User: Which surface of the target does this nanobody cover? The target is a LysM domain-containing protein from Actinomycetota, and the chain shown may be only one domain of it.
Target sequence: MQQADATPTPEGQLTESVSVVVQPGDTLWGIASALAPESDPRALVDQLSDLAGGSQIQPGQQLVVPVHWLD
Starting nanobody sequence: QVQLVESGGGLVQAGGSLRLSCGASGTRLSSYVVGWYRQASGKQRELVASISGGGFTDYADSVKGRFTISRDNAKNTVYLQMNSLKPEDTAVYYCKAQSLTSGILISYWGQGTQVTVSS

The two are predicted to dock like this:
């Protein structure tokens, strides 16, 4: 049975995310600060660390960050 | 286009002070996270200090209590005040500005300024 994709999804009904590809020299603190510049980055750092599987991130690693974390 | 220009580097005796400036043109730094990095000869570039758009700061352990990062949004400039300088602070210092723009995380680097601390 082939996959049927018969349900179109309007853009406004999807969970929005920001995709970040880690670059050389990036830190979770720096990424968190850039994603949410007006907030204390420490809470977002904790969330990003959990998402990444730890605080050690490598260039090329992709982080898919839910937009609602950036409030 | 966006340009970052570092200034304020030079030769200073141990125990002395320098103030580095990172000025920007082509964009407003007010929402950017700005970091000072340094690279000593033969070593990897390391983060020294960062400041968020909202003014939150972070420092490498090796410079805590000696270096202070600040921003002046009216002058579109970020500063690194370096006090109690040591020979191991000798490096090329770079500023990096990073921001989320149209759903993409974009970074800019300056060309660097040399700091040399003599004993």
């Amino acid at each position: 049975m082939q996959q049927a994709d018969a349900t179109p999804t309007p853009e406004g009904q999807l969970t929005e995310s920001v995709s970040v590809v880690v670059q050389p020299g990036d830190t979770l603190w720096g990424i968190a600060s850039a994603l949410a510049p007006e907030s204390d980055p420490r809470a977002l750092v904790d969330q990003l660390s959990d998402l990444a599987g730890g605080s050690q991130i490598q260039p090329g690693q992709q982080l898919v960050v839910p937009v609602h974390w950036l409030d | 286009q966006v340009q970052l220009v570092e200034s304020g580097g030079g030769l200073v005796q141990a125990g002395g002070s320098l103030r580095l400036s990172c000025g920007a043109s082509g964009t407003r730094l007010s929402s950017y996270v700005v970091g000072w990095y340094r690279q000593a000869s033969g070593k990897q570039r390391e983060l020294v200090a960062s400041i968020s758009g909202g003014g939150f700061t972070d420092y490498a352990d090796s410079v805590k209590g000696r270096f202070t990062i600040s921003r002046d949004n009216a002058k579109n400039t970020v500063y690194l005040q370096m006090n109690s300088l040591k020979p191991e602070d000798t490096a090329v210092y770079y500023c990096k500005a990073q921001s989320l723009t149209s759903g993409i995380l974009i970074s800019y680097w300056g060309q660097g300024t040399q700091v040399t601390v003599s004993s």

Model: It covers a mostly greasy face of the target. The core is a helix carrying W29, G30, I31, S33, A34 and L35, flanked by a strand (V18 to V20), an acidic loop around D26, and a second loop from P37 to P41. On the nanobody, CDR3 does much of the work: L105 packs on target V20, I31 and A34, L100 packs on L35, Q98 hydrogen-bonds to D26 and touches A34, and K96 forms a salt bridge with D26. CDR2 lies over W29 and the P37 to P41 loop, V33 in CDR1 rests on S33 and A34, and framework Y37 hydrogen-bonds to the backbone of G25. Everything here, structures and binding outcomes alike, is computed; no laboratory affinity measurement supports it. Residues are numbered sequentially along each chain, not by an antibody scheme.

User: Start with CDR3. L100 packs on the target's L35, and the edit is L100→R. Is this variant predicted to be worse at binding the target than the current lead, which is the starting design?

Model: Yes, it is predicted to be worse, so the lead keeps L100. The model gives no reliable placement for R100, so no new contacts can be read. A likely reason is that a charged side chain is a poor substitute for leucine beside a greasy residue.

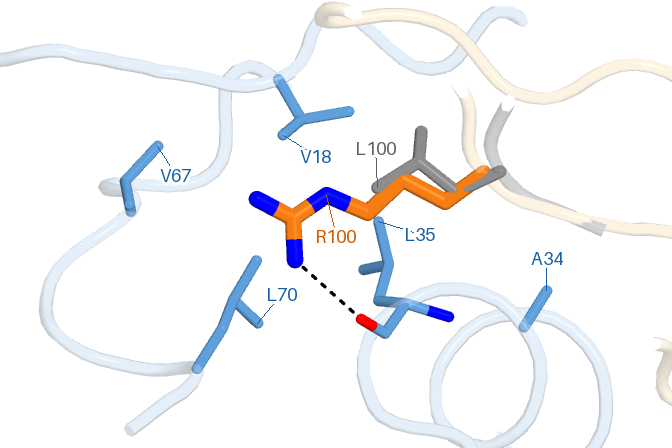
L100→R near target residues V18, A34, L35, V67 and L70, with the old side chain in gray, the new one in orange and the target's residues in blue. Each close-up shows one of several predicted models, with close polar atoms joined by dashes; a bond that most other predictions lack is treated as absent in the text.

User: In CDR2, I51 only grazes the target's W29. Does I51→A undermine what the current lead already does well, as far as the predictions go?

Model: Yes, the predictions say it undermines it, and I51 stays. A51 has no dependable modelled position. Alanine is much smaller than isoleucine, so lost greasy bulk may be the cause, even though I51 makes little direct contact.

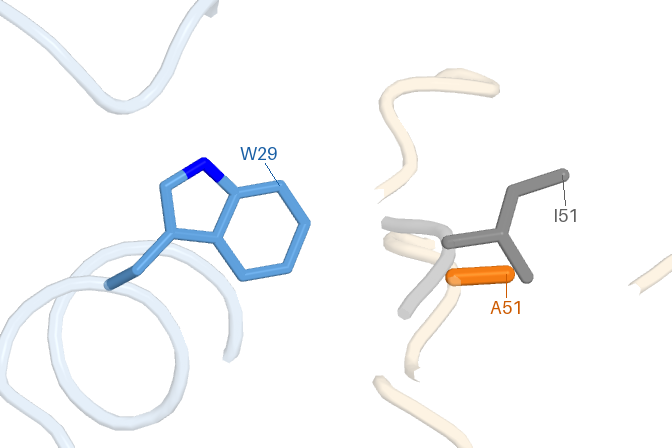
I51→A in CDR2, with target residue W29.

User: D58, also in CDR2, packs on W29. Does the D58→N substitution tend to improve or spoil predicted binding?

Model: It tends to spoil it, and by a large margin in the prediction, so D58 remains. The model doesn't settle on a trustworthy pose for N58. The two side chains are nearly the same size, so the missing negative charge is the obvious suspect, though no contact shows what that charge was doing.

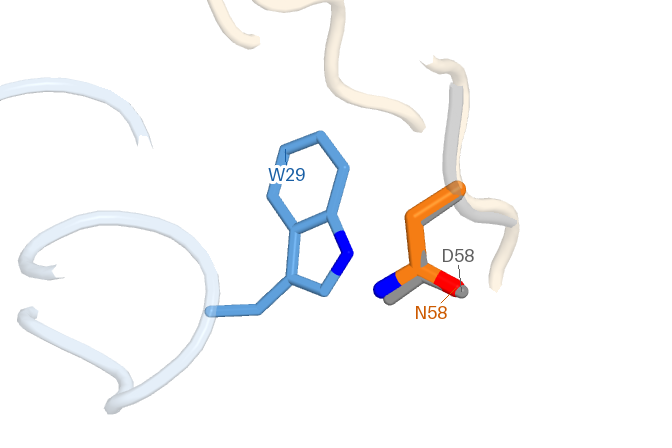
D58→N laid onto the earlier design's pose, with target residue W29.

User: Back to L100 and its packing on target L35. This time the edit is L100→F, which stays greasy. Is it a neutral change as far as predicted binding goes?

Model: No, it is detrimental, with a large predicted loss, and L100 is retained. F100 can't be placed with confidence. Since phenylalanine is hydrophobic, greasiness alone seems not to be enough here; the bulkier, flat ring may simply not fit where leucine does.

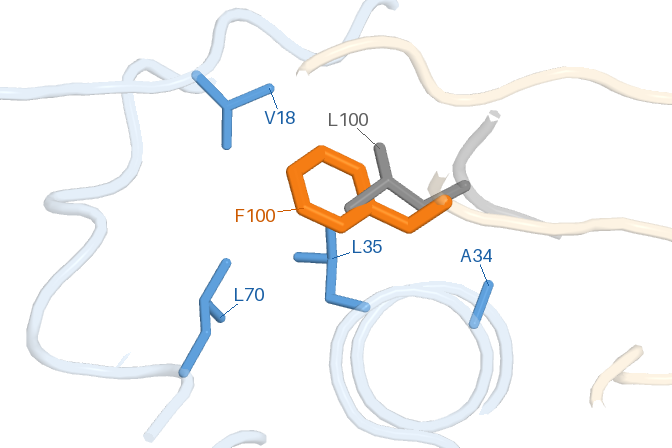
L100→F near target residues V18, A34, L35 and L70.

User: L105 packs on the target's V20, I31 and A34. Claim: the L105→F variant is predicted to bind better than the current lead. Agree or disagree?

Model: Disagree; it is predicted to bind far worse, and L105 stays. F105 has no reliable modelled contacts. As at position 100, the likely problem is size and shape, because the edit swaps one hydrophobic side chain for a larger one.

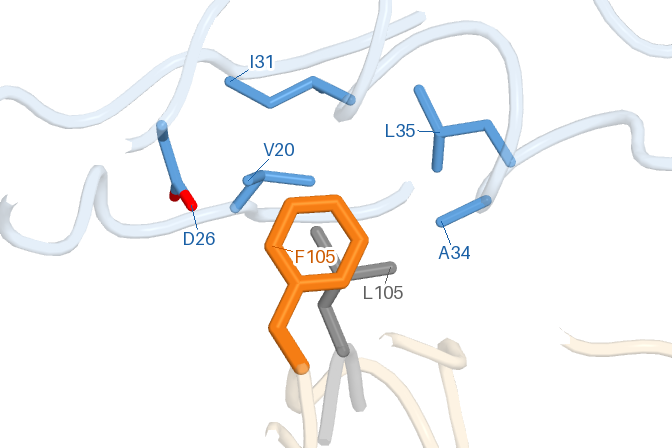
L105→F near target residues V20, D26, I31, A34 and L35.

User: F56 in CDR2 packs on S39, D40 and P41 of the target's second loop. For the F56→Y variant, which way does predicted binding move?

Model: In neither direction: the prediction is about level, and the lead keeps F56. Y56 packs on the same S39, D40 and P41. The aromatic ring is preserved, and the added hydroxyl appears to bring neither gain nor cost.

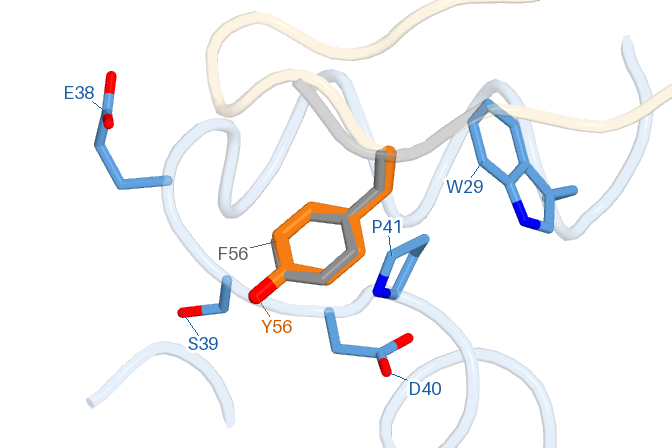
F56→Y near target residues W29, E38, S39, D40 and P41.

User: Q98 in CDR3 hydrogen-bonds to the target's D26 and packs on A34. The edit is Q98→M, which cannot keep that hydrogen bond through its side chain. Is the variant predicted to be worse than the current lead?

Model: No, it is predicted to be better, and the Q98→M variant becomes the current lead. M98 gives up the bond to D26 and packs on target G30, I31 and A34 instead. A flexible, greasy side chain probably suits this nonpolar stretch of helix better than a polar one.

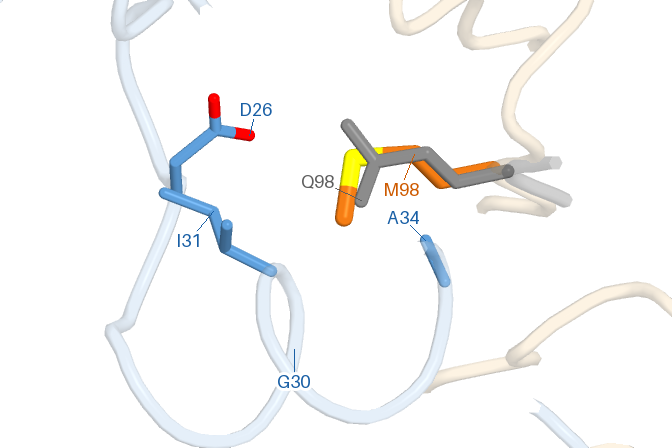
Q98→M near target residues D26, G30, I31 and A34.

User: Next door, S99 makes only slight contact with the target's A34. Starting from the M98 lead, does S99→R undermine what already works?

Model: No, it keeps pace: predicted binding is about the same, and S99 is kept. R99 touches A34 just as lightly. With so little contact before or after, the position looks peripheral, so even a large charged side chain may be tolerated.

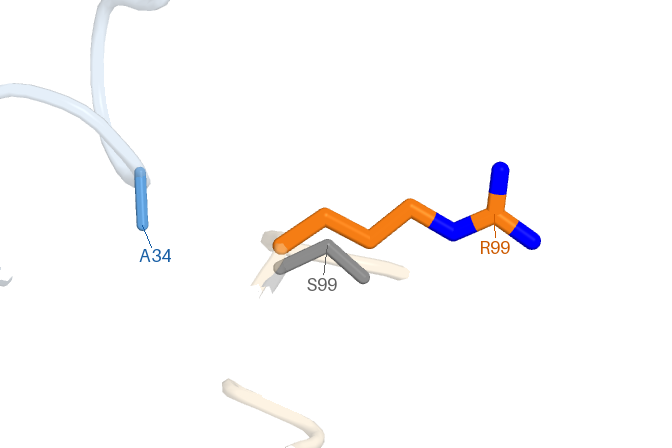
S99→R near target residue A34.

User: G53 in CDR2 lies lightly against the target's P37 and E38. Does G53→V tend to improve or spoil predicted binding?

Model: It tends to spoil it, so G53 stays in the lead. V53 does gain packing on P37, but elsewhere M98 loses its packing on target A34. The local gain may therefore be paid for in CDR3, perhaps because the added bulk shifts the fit.

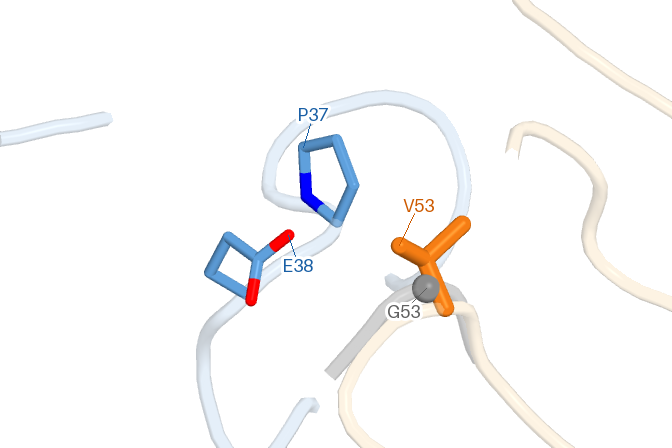
G53→V near target residues P37 and E38.

User: S52, also in CDR2, has light contact with the target's W29, S33 and P37. Is S52→R a neutral change for predicted binding?

Model: No, it's detrimental, and heavily so in the prediction; S52 remains. R52 has no confident placement. Arginine is far larger than serine and charged, so crowding at this close-lying spot is a reasonable guess.

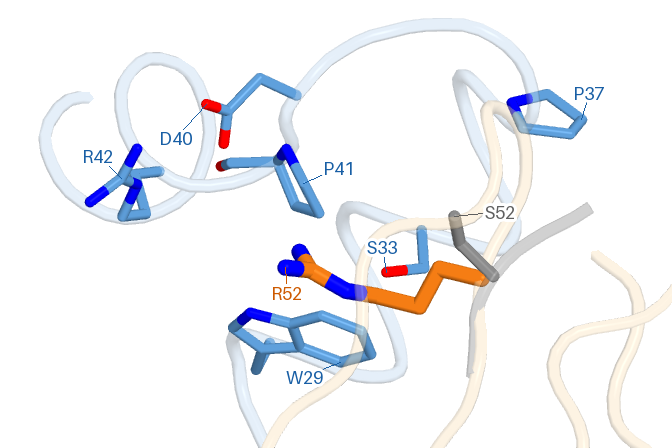
S52→R laid onto the earlier design's pose, with target residues W29, S33, P37, D40, P41 and R42.

User: G54 forms a backbone-to-backbone hydrogen bond with the target's P37. Claim: the G54→Y variant is predicted to be a better binder than the current lead. Agree or disagree?

Model: Disagree; it is predicted to bind worse, and G54 is kept. The nanobody is modelled in a different pose, where the Y54 side chain packs on target Q62 and hydrogen-bonds to its backbone. The bond to P37 is gone. A bulky side chain in place of none may be incompatible with the original close approach.

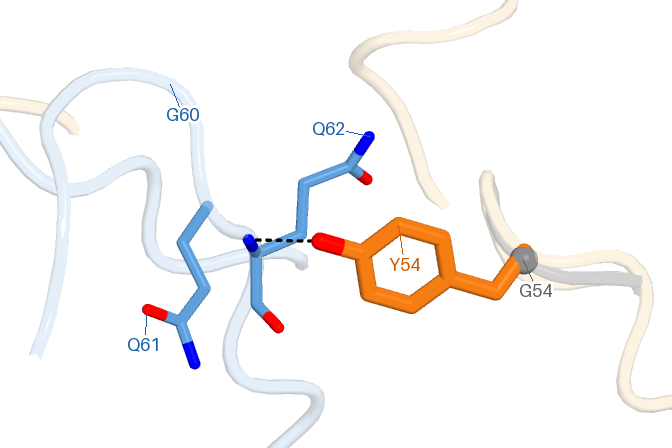
G54→Y with the old binder laid onto the new pose, near target residues G60, Q61 and Q62.

User: F56 again. In the M98 lead it packs on the target's W29 as well as S39, D40 and P41. For F56→I, which way is predicted binding expected to move?

Model: Downward, with a large predicted loss, so F56 stays. The model offers no reliable contacts for I56. Tyrosine held level here while isoleucine does not, which suggests that the position needs an aromatic ring and not just a greasy side chain.

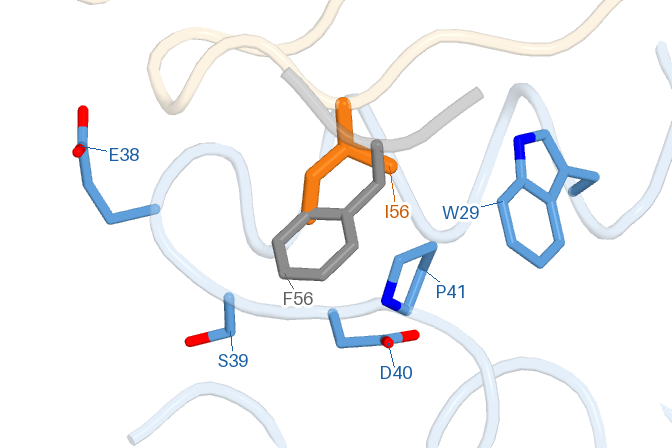
F56→I near target residues W29, E38, S39, D40 and P41.

User: I51 still only grazes the target's W29. I51→L keeps the size and the greasiness. Is that variant predicted to be worse than the current lead?

Model: Yes, it is predicted to be worse, and I51 is retained. L51 touches W29 as lightly as isoleucine did, so the contacts don't explain the drop. Leucine's different branching is one possible cause, and alanine's earlier loss also fits a position that is particular about shape.

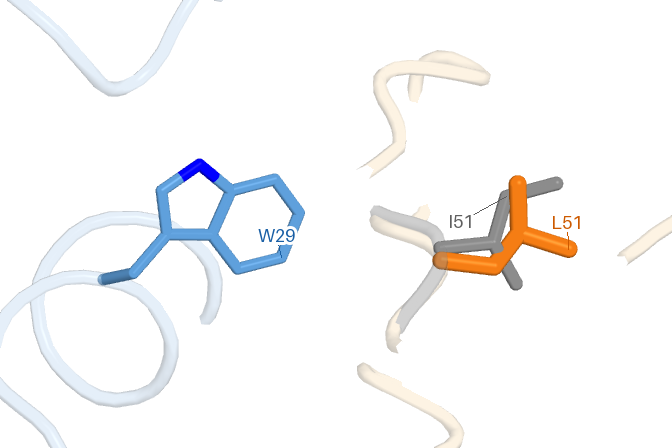
I51→L near target residue W29.

User: Let's retry D58→N, now in the M98 lead, where D58 again packs on the target's W29. Does it undermine what the lead does well?

Model: Yes, it is predicted to undermine it, and D58 stays. This time N58 is placed confidently and still packs on W29. Packing therefore can't account for the loss, and the missing negative charge remains the likeliest reason.

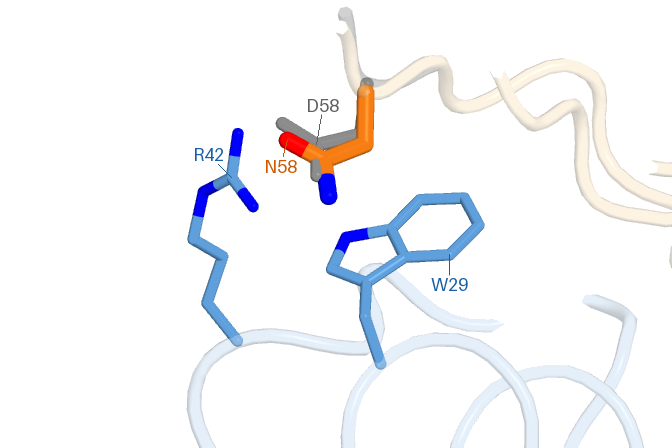
D58→N in the M98 background, near target residues W29 and R42.

User: S52 has its light contacts with W29, S33 and P37 of the target. If the edit is S52→G, which removes the side chain, does it tend to improve or spoil predicted binding?

Model: It tends to spoil it, and the predicted loss is large; S52 is kept. G52 has no dependable pose. Arginine fared badly here too, so the position seems to want something small but not bare. Glycine's extra backbone freedom may also matter.

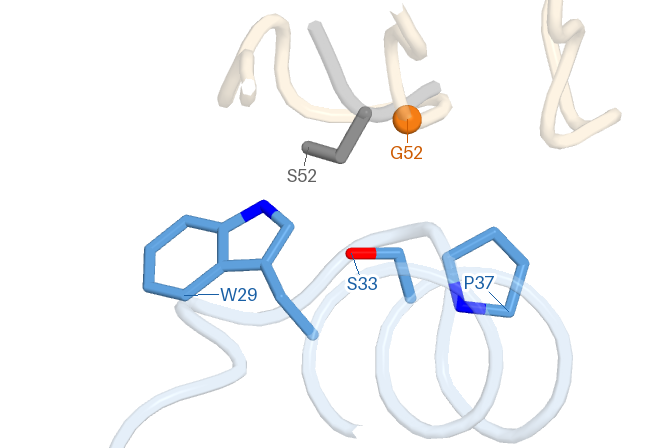
S52→G near target residues W29, S33 and P37.

User: In CDR1, V33 packs on the target's G30, S33 and A34. Is V33→Q, a greasy-to-polar edit, neutral for predicted binding?

Model: No, it's beneficial: the variant is predicted to bind better and becomes the current lead, now carrying both Q33 and M98. Q33 packs on the same G30, S33 and A34, so the listed contacts don't explain the gain. A polar side chain may be more at ease beside the target's serine, but that is tentative.

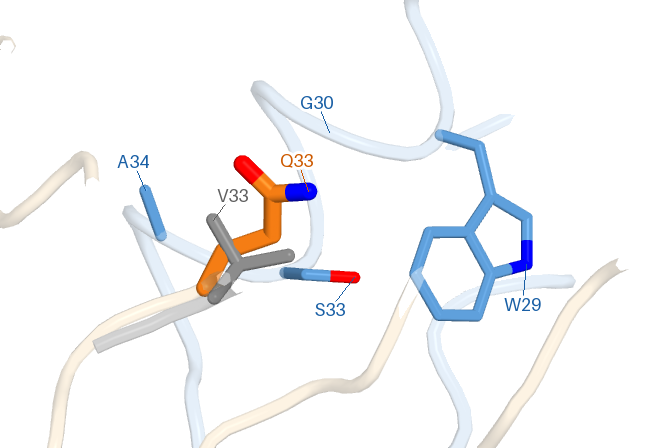
V33→Q near target residues W29, G30, S33 and A34.

User: S50 in CDR2 packs on the target's W29. Claim: S50→G, made in the Q33 and M98 lead, is predicted to give a better binder. Agree or disagree?

Model: Disagree; it is predicted to bind far worse, and S50 stays. G50 is left with only a light touch on W29. F56 also loses its packing on W29 and M98 its packing on I31, while S52 gains packing on target S33. Removing even this small side chain seems to loosen the grip on the tryptophan.

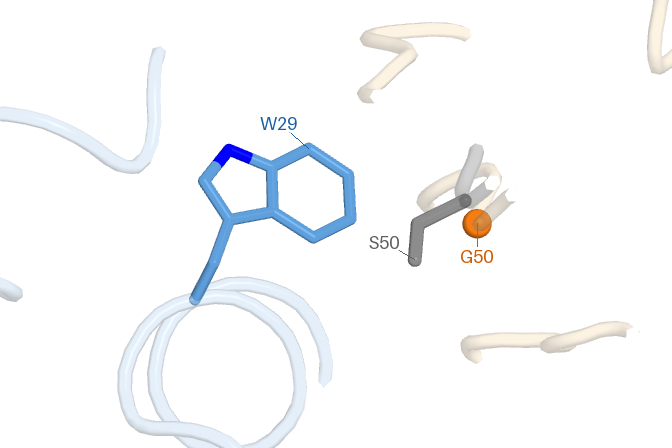
S50→G near target residue W29.

User: Then go the other way at S50, still packed on W29, with the larger and greasier S50→I. In which direction does predicted binding move?

Model: Downward, and by a lot, so S50 is kept. I50 does pack on W29, and Q33 gains a hydrogen bond to the backbone of target G30. But Y37 loses its bond to the backbone of G25, and M98 loses its packing on G30 and I31. Extra bulk here probably disturbs the fit of neighbouring regions.

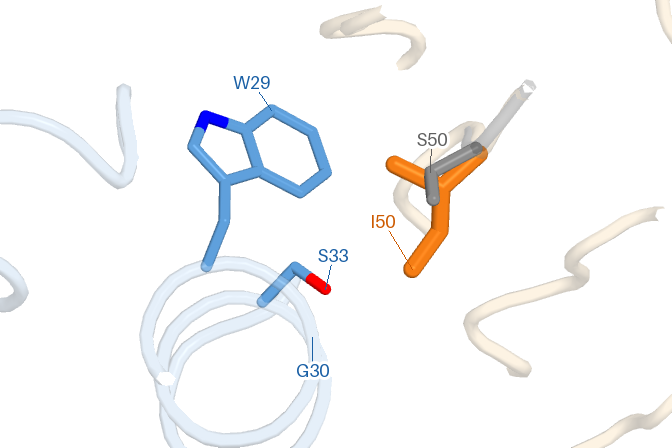
S50→I near target residues W29, G30 and S33.

User: Which design stands as the overall best?

Model: The one carrying Q98→M and V33→Q, predicted to bind far better than the starting design. Each edit was predicted to help when added by itself to the lead of the moment.
Best design sequence: QVQLVESGGGLVQAGGSLRLSCGASGTRLSSYQVGWYRQASGKQRELVASISGGGFTDYADSVKGRFTISRDNAKNTVYLQMNSLKPEDTAVYYCKAMSLTSGILISYWGQGTQVTVSS

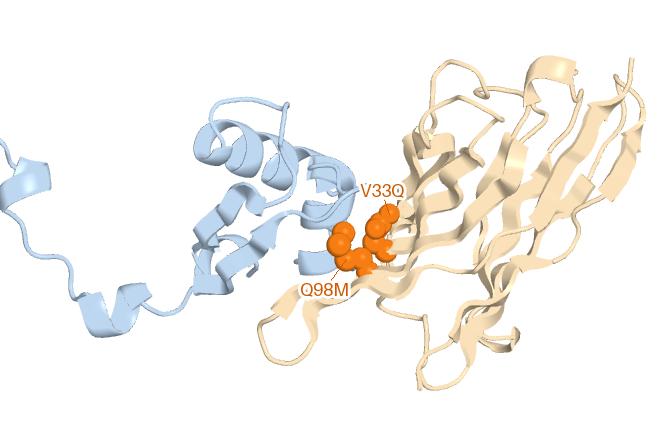
The whole complex, target in pale blue and nanobody in pale orange, with the side chains at the edited positions 33 and 98 as orange spheres.

User: So what does this target want from a binder?

Model: The predictions favor a closely fitted, mostly greasy surface over the helix. In CDR3, that means leucine at 100, against target L35, and at 105, against V20, I31, A34 and L35; phenylalanine is predicted to cost a lot at both. Methionine at 98 suits G30, I31 and A34 better than glutamine, even without the bond to D26, which K96 still holds through its salt bridge.

CDR2 needs precision. Position 56 favors an aromatic ring, either phenylalanine or tyrosine, against W29 and the S39 to P41 loop. Positions 50 and 52 favor serine: glycine falls short at both, as do isoleucine at 50 and arginine at 52. Glycine is favored at 53 and 54, where the tested side chains were predicted to hurt, and 54 also supplies the backbone bond to P37. Isoleucine at 51 and aspartate at 58 are worth keeping, though their contacts don't fully show why.

At 33, glutamine is favored over valine, for reasons that remain unclear, while 99 looks tolerant. K96 and Y37 reach D26 and G25, but neither was varied, so their importance is inferred only from their contacts. Above all, avoid judging an edit by its local contact alone: valine at 53 and isoleucine at 50 both pack on the target, yet both are predicted to weaken binding as contacts elsewhere are lost.